The starting design is a nanobody that rests mainly its CDR1 and CDR3 loops against the methionine-rich helices of its target, nucleoid-associated protein WPS_00290. Nothing here is measured in the laboratory: structures and binding outcomes alike are computed.

Target: MNQAQMMQQMRKMQQEMARIQEELANTVVEGSASGGLVTVGITGEFQVKKVTIKPDAVDPDDVETLEDLLVVALNDALGKVQALSSQKMGALTGGLKIPGM

Starting nanobody: EVQLVESGGGVVQPGGSLRLSCAASGFTSIVLIEYWYRQAAGIERELIASIDVAGNTEYADSVKGRFTISRDNSENTMYLQMNSLRAEDTGLYYCVKIFLHLGPFFKYELSVHWGQGTLVTVSS

Computed backbone of the complex, before any changes:
């Protein structure tokens, strides 16, 4: 066993990682607040694709509530993306969680 | 910055045993695979043992049955138990790890890190 075998192992892991990352980029996860009054679509690579706000969520005299609903929907989406990323990376990591996710 | 520190090297008589340790420090990510290399004077580095994330091990023919690689994930430490040592095992022993981490722009990256080495001398 030699250094060339280590480099081959690294290339195989890089190829699998690239496949998983492409899969994540093409998957949209939806987070929501208040039964869908505000929804946010985010890809598995944390790109925001869509924000939907139902008219019932909009009150010109209470912008703070809409801002709170957006925070809730965004955090819900981010949590789901983290779970999806961990699931897809699990085959490469043996199920271990990546620090900083 | 990841730093790998080997320890446990020393002088031992033929037939003796040593246990090498490799501890990682600094900001660390998931270790995907770990290796022990050795380098004798005038010879290129030789890969002698590996252990992957699932615990699968591989050994060079020259050390099979005498050396055992292991790790303790709770202490983030890898070991090499060396038994029945021979003069030909003399050399500088390196810890090597491949890490998976989250890089810029939320992209996963791999990196290879080497320790500075620990010296093993087998002589009468």
């Amino acid at each position: 066993m030699n250094q060339a075998q280590m480099m081959q192992q690294m290339r195989k892991m890089q190829q699998e990682m690239a496949r998983i990352q492409e899969e994540l980029a093409n998957t949209v996860v939806e987070g929501s607040a208040s039964g869908g009054l505000v929804t946010v679509g985010i890809t598995g690579e944390f790109q925001v694709k869509k924000v939907t706000i139902k008219p019932d969520a909009v009150d010109p005299d209470d912008v703070e509530t809409l801002e709170d609903l957006l925070v809730v929907a965004l955090n819900d989406a981010l949590g789901k993306v983290q779970a999806l990323s961990s699931q897809k990376m699990g085959a490469l990591t043996g199920g271990l969680k990546i620090p900083g996710m | 910055e990841v730093q790998l520190v080997e320890s446990g090297g020393g002088v031992v008589q033929p037939g003796g045993s040593l246990r090498l340790s490799c501890a990682a420090s600094g900001f660390t990510s998931i270790v995907l695979i770990e290796y022990w290399y050795r380098q004798a004077a005038g010879i290129e580095r030789e890969l002698i043992a590996s252990i992957d994330v699932a615990g699968n091990t591989e050994y060079a023919d020259s050390v099979k049955g005498r050396f055992t690689i292991s790790r303790d994930n709770s202490e983030n430490t890898m070991y090499l138990q060396m038994n029945s040592l021979r003069a030909e095992d003399t050399g500088l022993y390196y810890c090597v790890k491949i890490f998976l981490h989250l890089g810029p722009f939320f992209k996963y990256e791999l990196s290879v890190h080497w320790g500075q080495g620990t010296l093993v001398t087998v002589s009468s």

Numbering runs sequentially along each chain, not by an antibody scheme. Mutated residues always belong to the binder, and the residues they touch to the target.

## Trial 1

Would serine 29 to isoleucine, tyrosine 35 to methionine and tyrosine 108 to proline be a gain or a loss? Ser29 grazes Pro99, Tyr35 touches Met6 and hydrogen-bonds to Gln9, and Tyr108 meets Met17, Gln21, Met89 and target Ile98 while hydrogen-bonding to Ser85.

A predicted loss, with no reliable pose. Removing two hydrogen-bonding rings may be responsible.

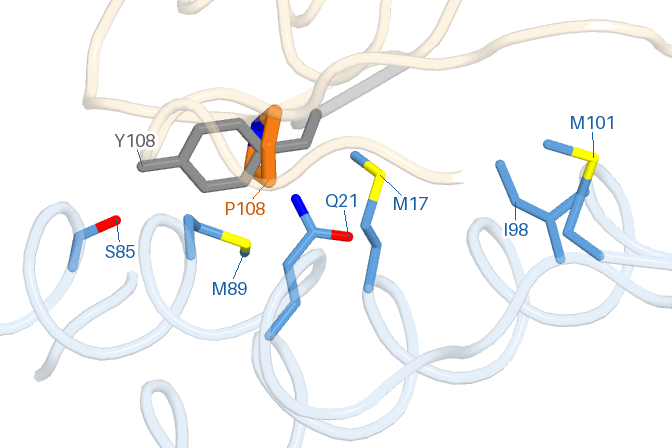
Tyrosine 108 to proline near target Met17, Ser85 and Met89, with the old side chain gray, the new orange and the target blue. Each close-up shows one of several predicted models, with close polar atoms joined by dashes; the text counts only contacts that most of the models share.

## Trial 2

True or false: leucine 32 to tyrosine with tyrosine 35 to aspartate leaves binding about equal? Leu32 nestles among Met13, Leu92 and Thr93; Tyr35 meets Met6 and Gln9.

False; predicted binding is weaker. The pose is uncertain, but extra bulk and a charge may suit these greasy patches poorly.

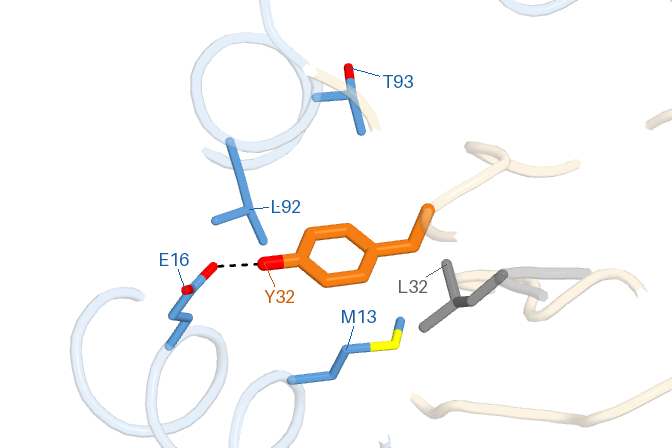
Leucine 32 to tyrosine near target Met13, Leu92 and Thr93.

## Trial 3

Should tyrosine 35 to methionine, lysine 107 to glutamate and tyrosine 108 to isoleucine weaken binding? The tyrosines hydrogen-bond to Gln9 and Ser85, and Lys107 forms a salt bridge with Glu45.

Yes, by prediction, so the starting design remains the current lead. No dependable pose emerges, though glutamate could repel target Glu45.

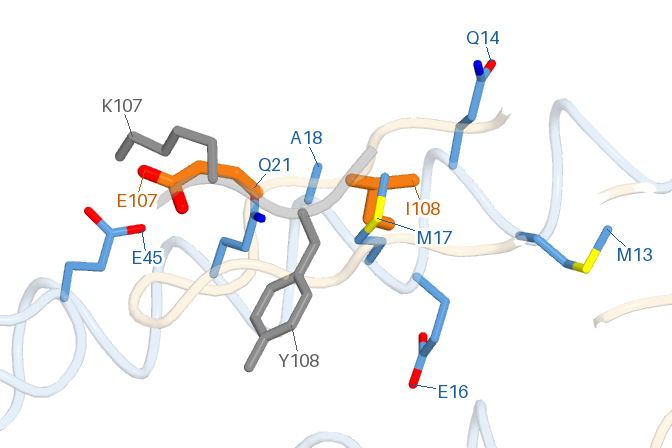
Tyrosine 108 to isoleucine and lysine 107 to glutamate, overlaid on the earlier pose near target Met17, Gln21 and Glu45.

## Trial 4

Would valine 53 to glycine, phenylalanine 106 to glycine and valine 112 to leucine help or hurt? Val53 touches Thr93 and Gly94, Phe106 touches Phe46, and Val112 touches Met10.

They are predicted to help, and this becomes the current lead. Gly53 and Gly106 make backbone hydrogen bonds to Thr93 and Gln21 respectively, while Leu112 spans Met6 and Met10. Binder Val96 and Trp114 also reach Met6, though binder Glu58 leaves Met1. Glycine may let the loops approach closer, but no mutation can be credited alone.

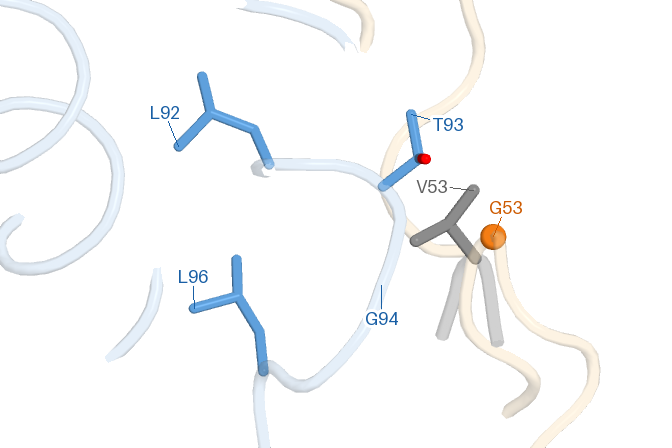
Valine 53 to glycine near target Thr93 and Gly94.

## Trial 5

True or false: tyrosine 35 to histidine, lysine 107 to tyrosine and tyrosine 108 to threonine roughly match the current lead? The old side chains bond to Gln9, Glu45 and Ser85, respectively.

False; modelled binding is far weaker. Disturbing three polar links together is a plausible cause, though there is no trustworthy pose.

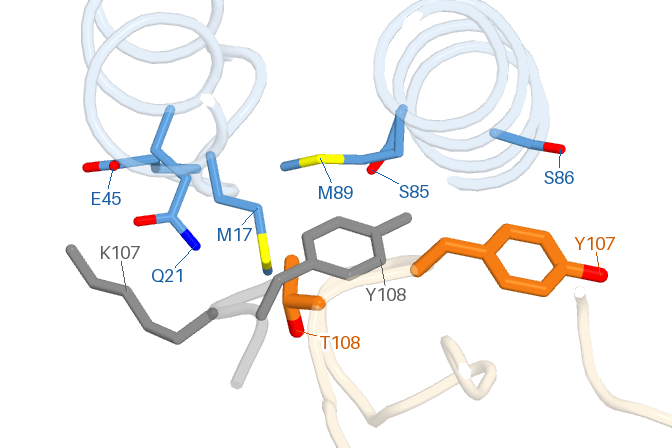
Tyrosine 108 to threonine and lysine 107 to tyrosine near target Glu45, Ser85 and Met89.

## Trial 6

Should leucine 32 to isoleucine, lysine 107 to arginine and leucine 112 to valine make binding worse? Leu32 touches Met13, Leu92 and Thr93, Lys107 pairs with Glu45, and Leu112 covers Met6 and Met10.

Yes, it is expected to be worse. Arg107 keeps the salt bridge, but Ile32 loses Thr93, Val112 loses Met6, and binder Gly106 loses its hydrogen bond. Even conservative swaps seem to loosen the fit.

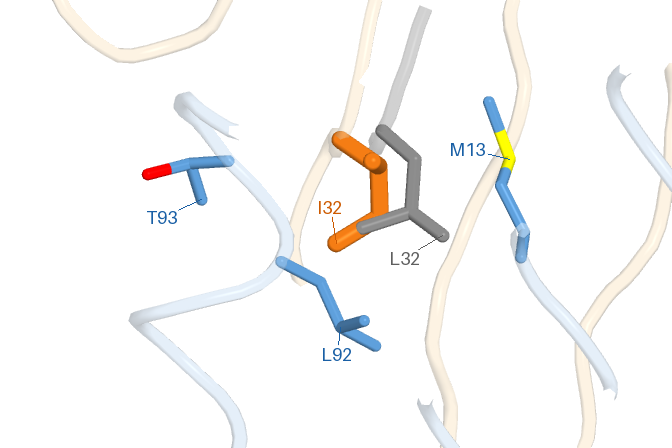
Leucine 32 to isoleucine near target Met13, Leu92 and Thr93.

## Trial 7

Would serine 50 to asparagine with leucine 100 to tyrosine be a gain or a loss? Ser50 has no steady partner; Leu100 sits among Met17, Met89 and Leu92.

A computed loss, with the pose unresolved. Tyrosine may be too large or polar for that hydrophobic cluster.

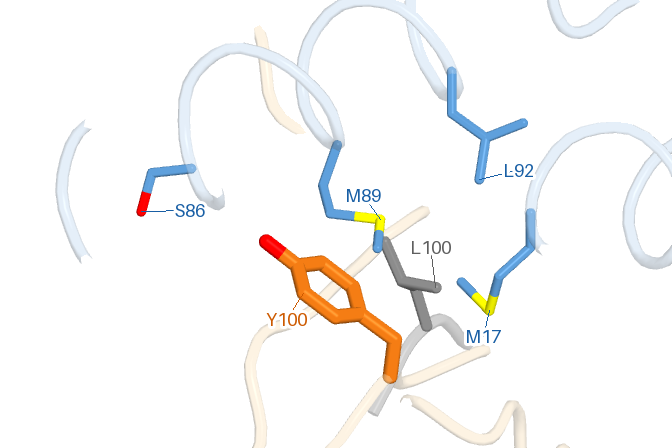
Leucine 100 to tyrosine near target Met17, Met89 and Leu92.

## Trial 8

Is it true that isoleucine 98 to leucine with leucine 110 to tryptophan changes little? Binder Ile98 touches Met10 and Met13; Leu110 lies along Met13, Gln14 and Met17.

No; predicted binding falls sharply. Without a reliable pose, crowding of the helix by the rigid indole is only a guess.

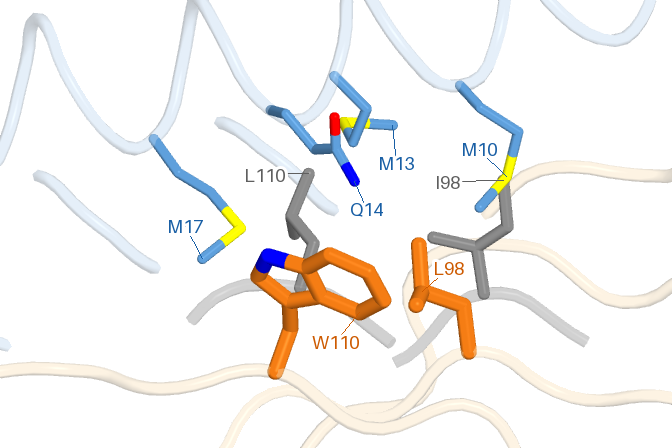
Leucine 110 to tryptophan and isoleucine 98 to leucine near target Met10, Met13 and Met17.

## Trial 9

Should alanine 54 to tyrosine, isoleucine 98 to valine and glutamate 109 to phenylalanine weaken binding? Ala54 shares a backbone hydrogen bond with Thr93, binder Ile98 meets Met10 and Met13, and Glu109 grazes Met17.

No, predicted binding is about the same, and the mutations are not kept. Tyr54 rests on Thr93 and Gly94, Val98 retains both methionines, and Phe109 stays peripheral, so packing seems largely preserved.

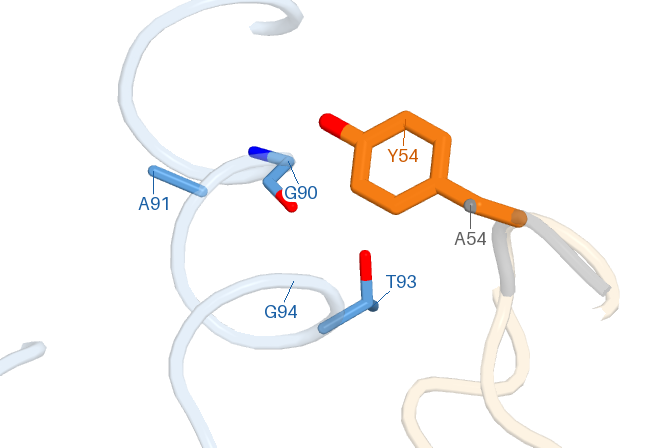
Alanine 54 to tyrosine near target Thr93 and Gly94, with the old binder overlaid on the new pose.

## Trial 10

Would valine 31 to serine with serine 111 to phenylalanine help or hurt? The old residues only brush Thr93 and Met10, respectively.

Neither, by prediction, so the current lead stands. Ser31 skims Leu96 and Phe111 skims Met10, probably too lightly to matter.

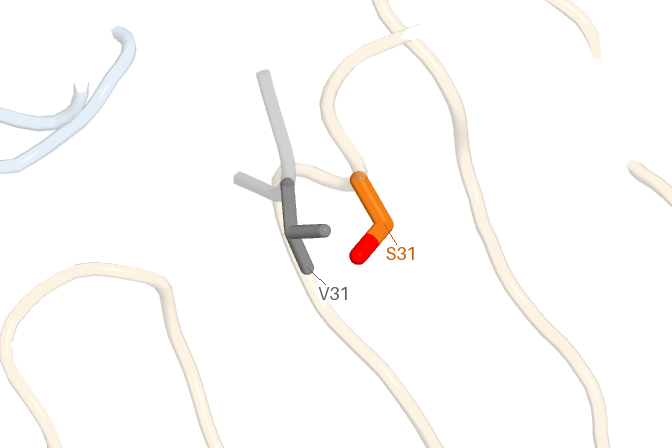
Valine 31 to serine, with no target residue close enough to draw.

## Trial 11

True or false: tyrosine 59 to lysine, valine 96 to tryptophan and leucine 110 to threonine leave binding about equal? Tyr59 has no stable contact, Val96 touches Met6, and Leu110 touches Met13, Gln14 and Met17.

False; computed binding is much worse, with no settled pose. Tryptophan may crowd target Met6, while threonine offers less hydrophobic surface.

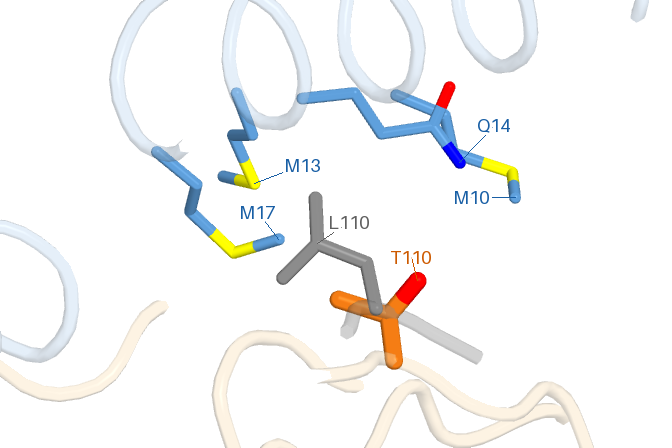
Leucine 110 to threonine near target Met13, Gln14 and Met17.

## Trial 12

Should leucine 32 to methionine with leucine 110 to tyrosine bind worse than the current lead? Both leucines press against Met13, among other partners.

Yes, it is predicted to. The pose is unclear, but as with tryptophan, a ring may fit position 110 poorly.

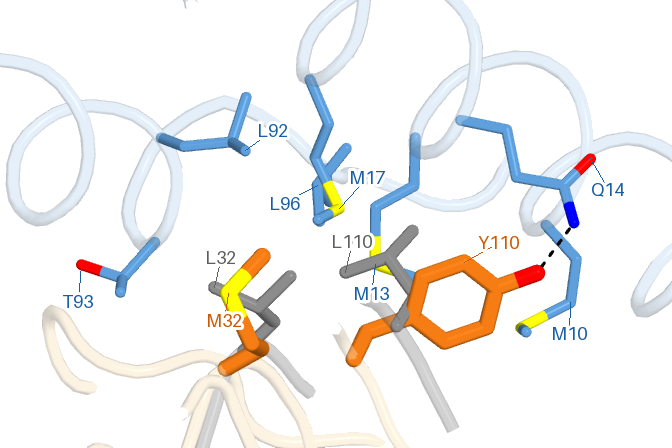
Leucine 110 to tyrosine and leucine 32 to methionine near target Met13, Met17 and Leu92.

## Trial 13

Would aspartate 52 to methionine with lysine 107 to asparagine be a gain or a loss? Asp52 brushes Thr93 and Gly95; Lys107 pairs with Glu45.

A modelled loss, without a dependable pose. Neutral asparagine cannot form the salt bridge, which may contribute.

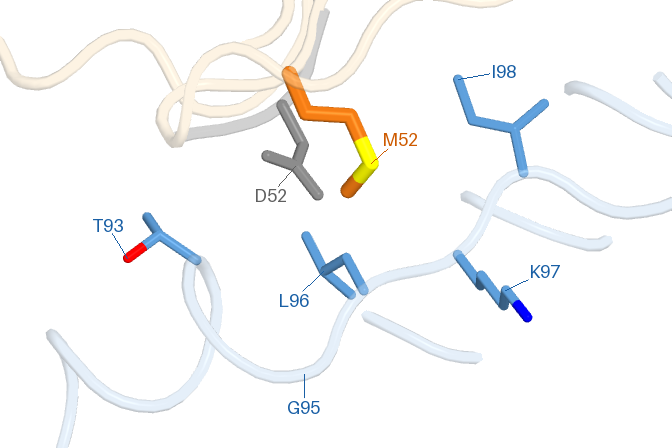
Aspartate 52 to methionine near target Thr93 and Gly95.

## Trial 14

True or false: tyrosine 108 to tryptophan with leucine 110 to methionine roughly matches the current lead? Tyr108 touches Met17 and Met89 and hydrogen-bonds to Ser85 and, through its backbone, Gln21. Leu110 meets Met13, Gln14 and Met17.

False; predicted binding improves, and both mutations are carried forward. Those contacts persist, while Trp108 adds Ser86 and Met110 adds Met10. The broader ring can still donate a hydrogen bond, and flexible methionine may mould to the helix; either or both could explain the gain.

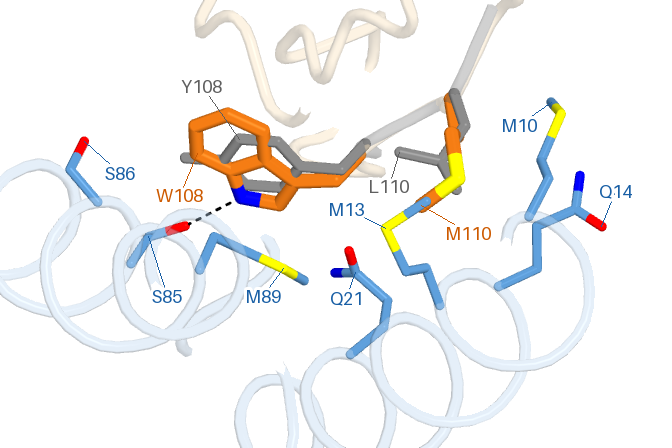
Tyrosine 108 to tryptophan and leucine 110 to methionine near target Met10, Ser85 and Ser86.

## Trial 15

Should phenylalanine 105 to tryptophan with glutamate 109 to tyrosine weaken binding? Phe105 only skims Glu45, as Glu109 does Met17.

No, it is expected to strengthen binding, and becomes the current lead. Trp105 grazes Glu45 and Phe46, and Tyr109 grazes Met17. Binder Leu100 settles against Leu92, while Met110 leaves Met10. These small shifts do not explain the gain.

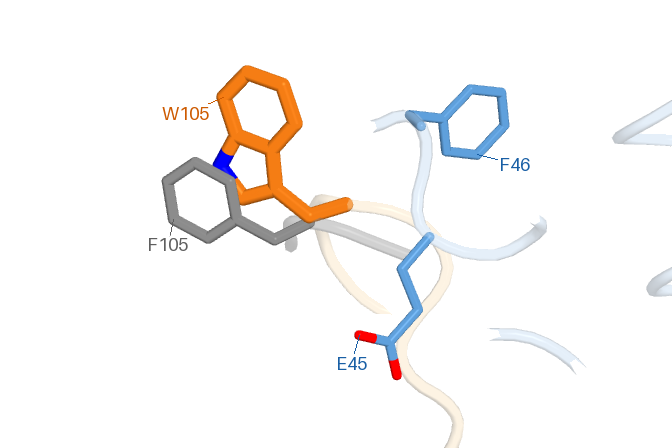
Phenylalanine 105 to tryptophan near target Glu45 and Phe46.

## Trial 16

Would isoleucine 98 to threonine with tyrosine 109 to isoleucine help or hurt? Binder Ile98 bridges Met10 and Met13; Tyr109 brushes Met17.

They are predicted to hurt greatly and are dropped. Ile109 remains marginal, but Thr98 loses Met13, binder Val96 loses Met6 and Trp108 loses Met17. Since similarly sized valine is tolerated in trial 9, threonine's polarity is a likely cause.

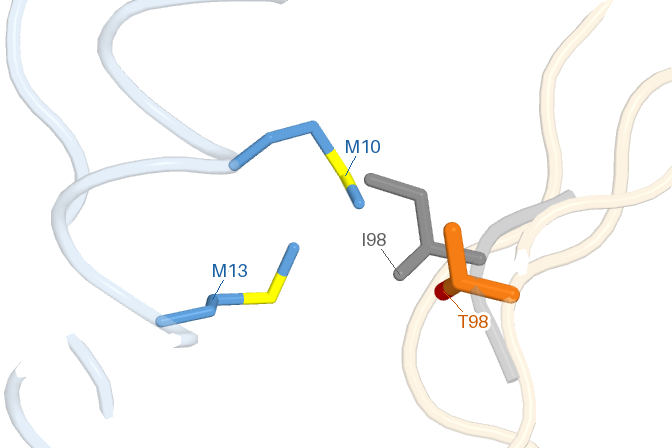
Isoleucine 98 to threonine near target Met10 and Met13.

## What does this target want?

The best design comes from trial 15 and combines the mutations of trials 4, 14 and 15. It is predicted to bind far better than the start, with moderate confidence in its modelled interface.

Final nanobody: EVQLVESGGGVVQPGGSLRLSCAASGFTSIVLIEYWYRQAAGIERELIASIDGAGNTEYADSVKGRFTISRDNSENTMYLQMNSLRAEDTGLYYCVKIFLHLGPWGKWYMSLHWGQGTLVTVSS

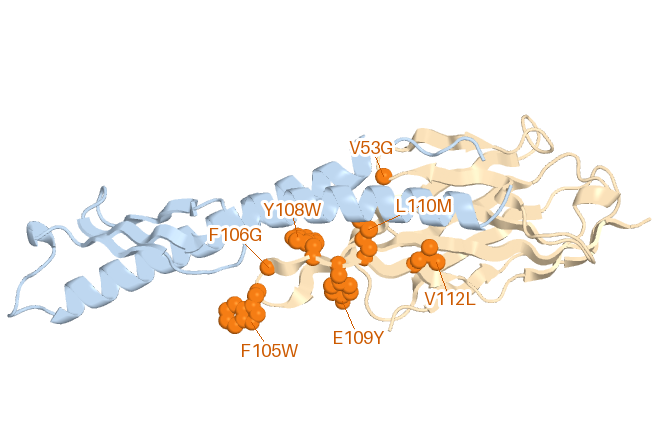
The final complex, with the target pale blue, the binder pale orange and mutated side chains as orange spheres.

The predictions favor a binder that covers the target's methionines with nonaromatic hydrophobic side chains: Leu32, Val96, Ile98, Leu100, Met110 and Leu112. Around these, they favor binder Tyr35 and Trp108 as rings that both pack and hydrogen-bond, a positive charge at 107 facing target Glu45, and glycines at 53 and 106 making backbone hydrogen bonds. Binder Trp105 and Tyr109 are favored as a pair, for unclear reasons.

They disfavor rings at 32, 96, 100 or 110, threonine at 98 or 110, and giving up the polar links at 35, 107 and 108. Because every trial combines mutations, each of these preferences remains an inference.